User: The target is a RAD1 homolog from Euacanthomorphacea, possibly a single domain, and the binder is a nanobody.

Target sequence: MPLSTQSQADDEQYVLVASLDNARNLSNILKAITFKDHAIFSATPNGLKVTVEDSKCLQANAFIQAEIFQEFTIRDDLVGFQVNLTVLLDCLNIFGGSTVPGVSTALRMCYKGYGYPLTLFLEEGGVVTVVNIWKFWKCSL

Starting nanobody: QVQLVESGGGLVQAGGSLRLSCAASGFTDDIDVMYWYRQAPGKEREWVAAIFASGNFTEYADSVKGRFTISRDNAKNTVYLQMNSLKPEDTAVYYCYVNARGGYWGQGTQVTVSA

Where do they meet?

Expert: The nanobody covers target strands bearing I40, K49 and G80, and loops around L78 and Y114. Numbering is sequential along each chain, without an antibody scheme. All structures and binding effects here are computed and would need checking by experiment.

User: What does D30E/A50Y do? In CDR1, D30 makes backbone hydrogen bonds to target Y114 and K135; in CDR2, A50 rests on target L78.

Expert: It is predicted to diminish binding, so the starting design remains the baseline. No reliable pose emerges. Tyrosine may crowd L78, though either replacement could be responsible.

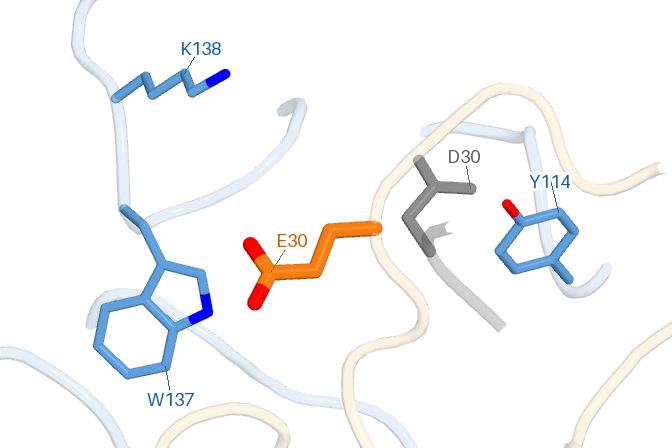
D30E near target Y114, W137 and K138, with the old side chain gray, the new one orange and target residues blue. In every panel, a dashed line is a polar contact in that particular model; some don't hold up in repeat predictions, and the text doesn't count them.

User: And D29R/F57Y? D29 forms a salt bridge with target K138, while F57 in CDR2 lies against target I40, T51 and E53.

Expert: This pair is also predicted to diminish binding, with its placement uncertain. Arginine might repel K138, but the tyrosine's part is unknown.

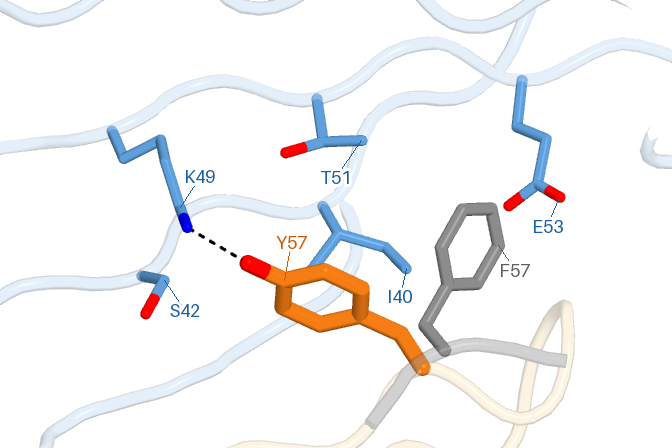
F57Y beside target I40, T51 and E53.

User: What about T28I/Y35W in CDR1? T28 grazes target Y114, and Y35 leans on target L78.

Expert: Predicted binding diminishes, and the model finds no dependable arrangement. Tryptophan may be too bulky beside L78.

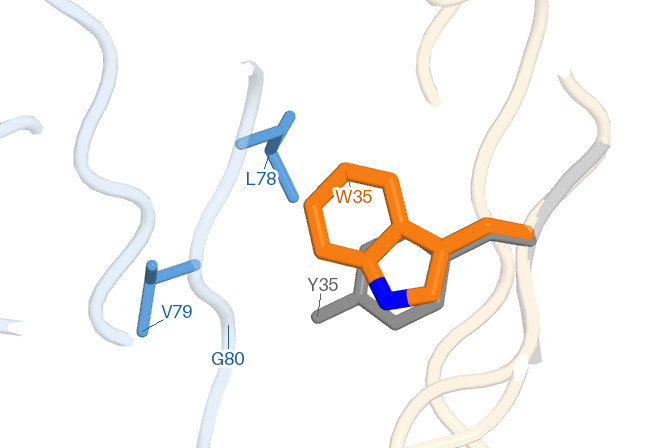
Y35W overlaid on the baseline pose, near target L78, V79 and G80.

User: How does Y35L/S54L fare? It changes the same tyrosine, plus S54 in CDR2, which has no lasting target contact.

Expert: It is predicted to boost binding greatly and becomes the baseline. L35 keeps the L78 contact. L54 nestles against target H38, A39, I40 and Q82, with a backbone hydrogen bond to Q82. Binder D32 and A53 also gain bonds to Q82, and W47 to target D77, while A100 leaves target Y114. Burying more surface at position 54 plausibly helps, although the replacements arrive together.

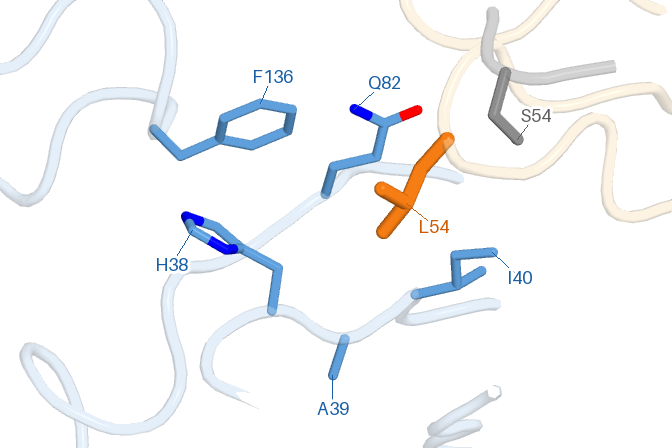
S54L among target H38, A39, I40 and Q82.

User: What of N56S/N99R? N56 in CDR2 has no steady contact. N99 in CDR3 touches target V79 and hydrogen-bonds to target D76 and the backbones of L78, G80 and Y114.

Expert: The variant is predicted to diminish binding sharply, leaving no trustworthy pose. Arginine is probably too long for the space where asparagine's small amide bonds.

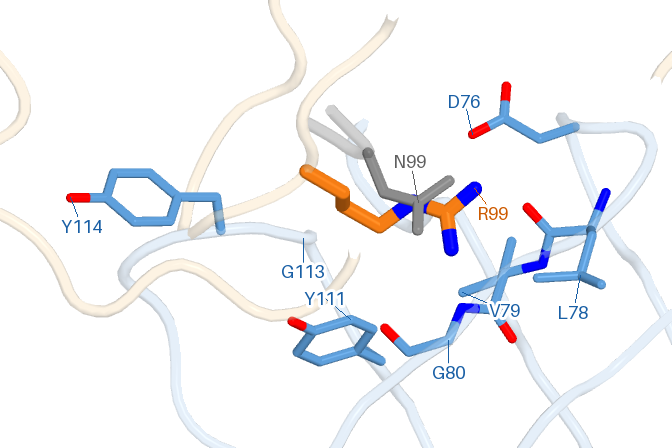
N99R overlaid on the baseline pose, near target D76, L78, G80 and Y114.

User: And D29K/N99F? Besides its K138 salt bridge, D29 now touches target Y114 and W137, with a backbone bond to Y114. N99 holds the network just described.

Expert: Expected binding diminishes greatly, and the pose is unresolved. Phenylalanine's bulky ring cannot replace the amide's hydrogen bonds, and lysine may repel K138.

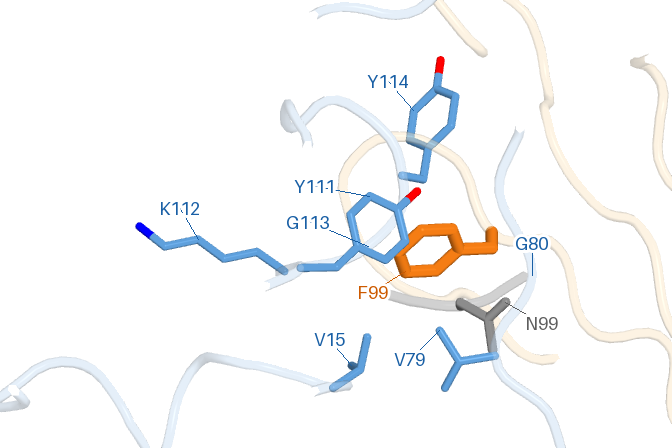
N99F overlaid on the baseline pose, near target V15, V79, G80 and Y114.

User: Does D29I/D30P matter? D29 has those same contacts, while D30 only brushes target Y114, K135 and W137.

Expert: Predicted binding is about unchanged, so the baseline stays. I29 keeps the backbone bond and rests on target Y114, G115 and F136; P30 also meets F136. The salt bridge seems dispensable, perhaps because nonpolar contact compensates.

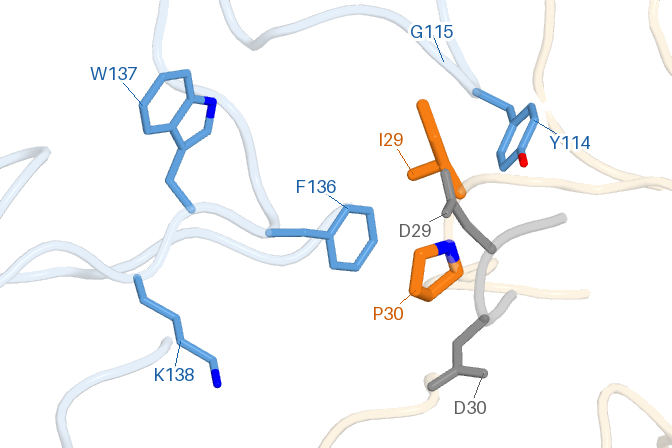
D29I/D30P beside target Y114, G115, F136 and K138.

User: What happens with F52M/N99D? F52 in CDR2 sits on target I40 and G80, and N99 bonds to D76 and nearby target backbone.

Expert: It is predicted to diminish binding severely, with no credible pose. Aspartate would put a negative charge near D76 and backbone oxygens, though losing the flat F52 ring could also hurt.

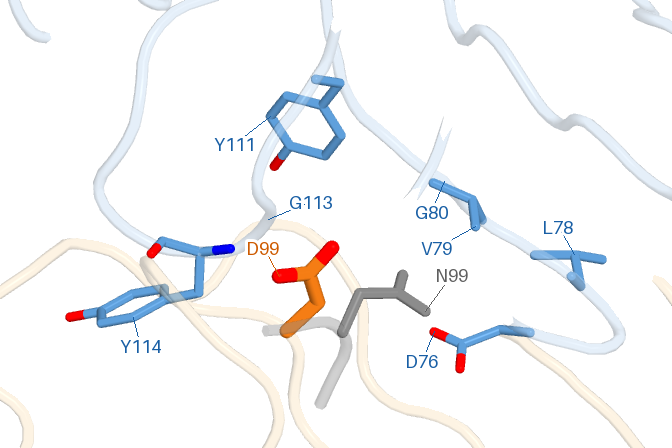
N99D overlaid on the baseline pose, near target D76, L78 and G80.

User: And F27W/D29P? Both of these CDR1 residues lie against target Y114, and D29 also reaches W137 and K138.

Expert: Here modelled binding diminishes steeply, and no position is dependable. Proline may disturb the backbone bond that isoleucine preserves, or tryptophan may crowd Y114.

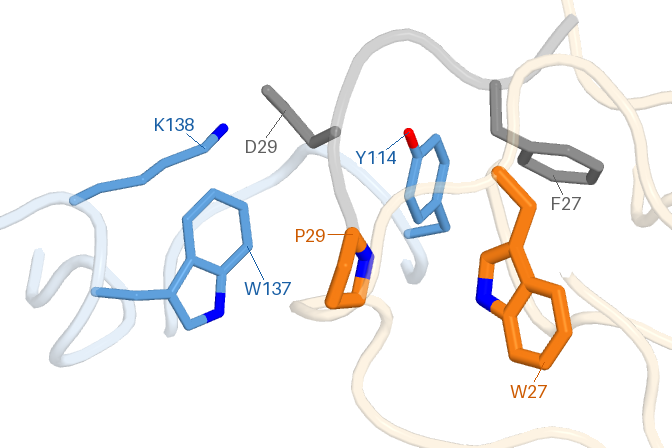
F27W/D29P overlaid on the baseline pose, near target Y114, W137 and K138.

User: How about A53S/F57H in CDR2? A53 bonds to target Q82 through its backbone, and F57 now touches target I40 and T51.

Expert: This is predicted to boost binding, and both replacements carry into the new baseline. S53 keeps the backbone bond and adds another hydrogen bond to Q82. H57 retains only I40. The hydroxyl may help, or histidine may suit the polar surroundings; their contributions are not separated.

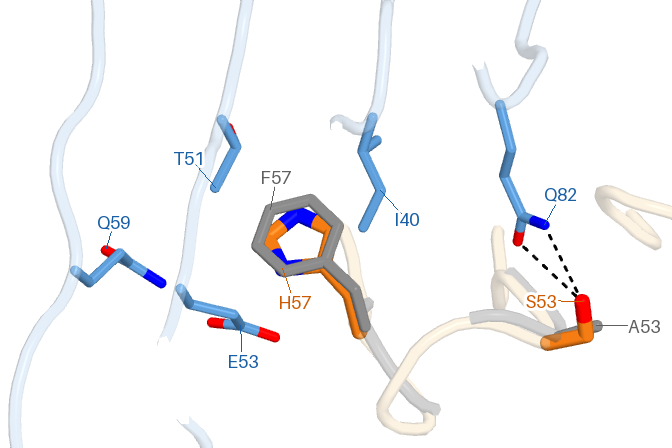
A53S/F57H near target I40, T51, E53 and Q82.

User: What does L35Y/G102R do? L35 contacts target L78, while G102 in CDR3 has no regular partner.

Expert: Computed binding holds roughly level, and the baseline stands. Y35 touches L78 and bonds to the target's G80 backbone; R102 skims target D10 and R75. Binder T28 and D32 lose some contacts. Since restoring tyrosine appears harmless, S54L is the likelier source of the earlier large gain.

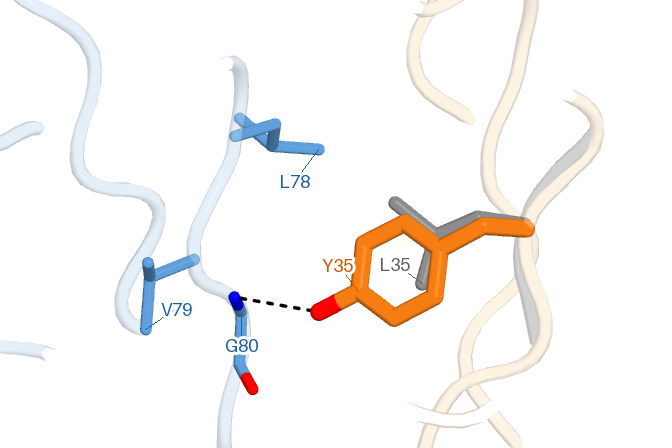
L35Y beside target L78, V79 and G80.

User: And L54D/N99T? L54 covers target H38, A39, I40 and Q82, and N99 has its bonds around target D76 to G80 and Y114.

Expert: Little change in binding is predicted, so neither is kept. D54 gives up the packing and sits near the like-charged target E53. T99 loses the side-chain bonds but keeps the backbone bond to Y114 and touches target V15. Being small and neutral may be what matters at 99.

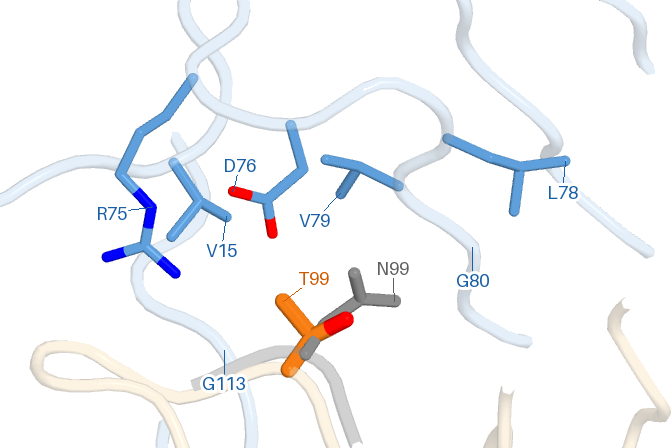
N99T near target V15, D76, V79 and G80.

User: What about L54D/G102R, combining replacements of that packed leucine and the uninvolved glycine?

Expert: Again predicted binding is about the same, and the baseline remains. D54 still lies near target E53, and R102 just reaches target R75. Binder Y37, A50 and F52 gain contacts while D32 and W47 lose some. The contacts do not explain why aspartate is tolerated.

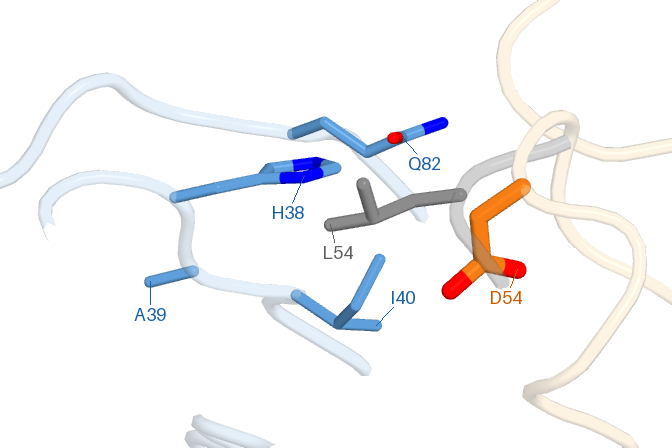
L54D beside target H38, A39, I40 and Q82.

User: How does G55S/E59V fare in CDR2? G55 has no stable contact, while E59 hydrogen-bonds to target S42 and forms a salt bridge with K49.

Expert: It is predicted to diminish binding greatly, without a convincing pose. Valine can make neither polar interaction, and serine might strain a turn that needs glycine.

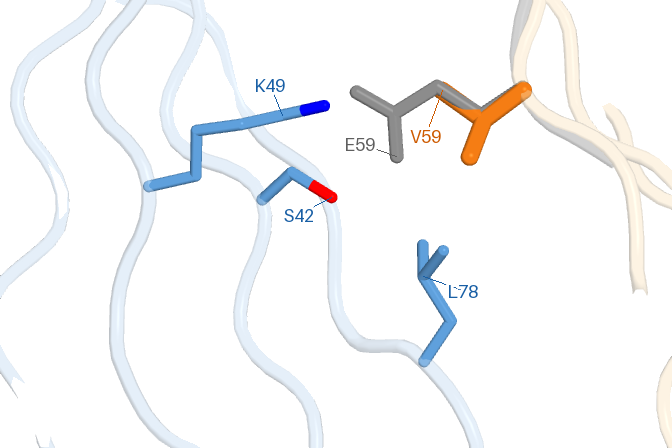
E59V overlaid on the baseline pose, near target S42, K49 and L78.

User: And H57K/Y104F? H57 rests on target I40, and Y104 in CDR3 on target Y114.

Expert: Expected binding hardly moves, leaving the baseline in place. Both contacts survive, suggesting that neither histidine's ring nor tyrosine's hydroxyl is essential. Other contacts shift, and S53 loses its bonds to target Q82, so those may be replaceable too.

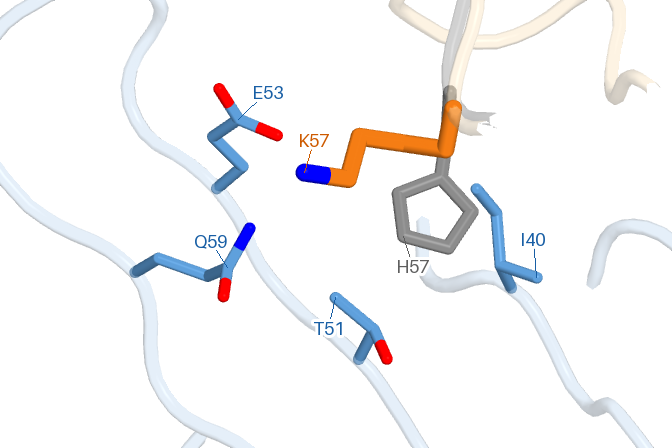
H57K near target I40, T51, E53 and Q59.

User: What about L54S/R101G? L54 covers the target patch from H38 to I40 plus Q82. R101 in CDR3 touches target Q13 and bonds backbone to backbone with K112.

Expert: The pair is predicted to diminish binding substantially. S54 only grazes Q82, and binder D32 loses its hold there. G101 keeps the K112 bond but loses Q13. Lost packing at 54 cannot be the whole explanation, since aspartate is tolerated; glycine may also loosen CDR3.

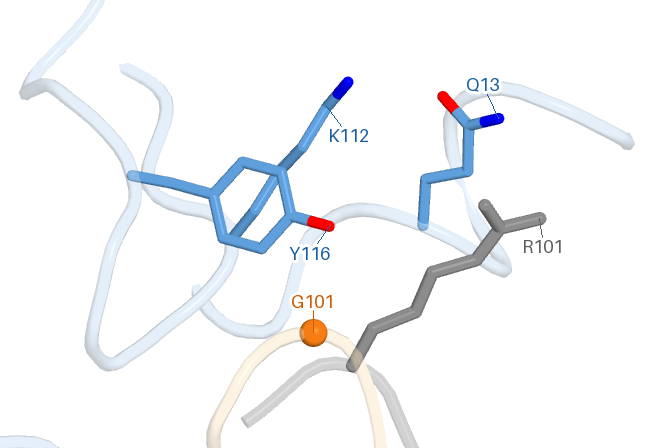
R101G near target Q13, K112 and Y116.

User: Which design is best overall, and what does this target want?

Expert: The best carries Y35L/A53S/S54L/F57H, which is predicted to boost binding greatly over the start, with a confidently modelled interface.

Final nanobody: QVQLVESGGGLVQAGGSLRLSCAASGFTDDIDVMLWYRQAPGKEREWVAAIFSLGNHTEYADSVKGRFTISRDNAKNTVYLQMNSLKPEDTAVYYCYVNARGGYWGQGTQVTVSA

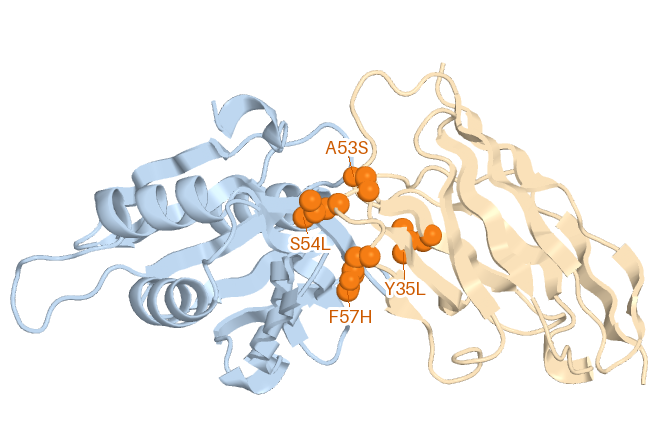
The final complex, with the target pale blue, the binder pale orange and side chains that differ from the start as orange spheres.

Because replacements come in pairs, single-position preferences are inferences. The predictions favor leucine at binder 54 against the target's H38 to I40 patch, although aspartate is tolerated, with serine at 53 beside target Q82 and histidine or lysine at 57 over I40. They favor a small, neutral, polar residue at 99, either asparagine or threonine, and leucine or tyrosine at 35 against target L78.

Also worth keeping are binder F52 on target I40 and G80, E59 paired with target K49, R101 by target Q13, and the contacts of F27, residue 29 and an aromatic 104 around target Y114. The predictions argue against bulk or charge at 99, a positive charge or proline at 29, tryptophan at 35, tyrosine at 50, and valine at 59.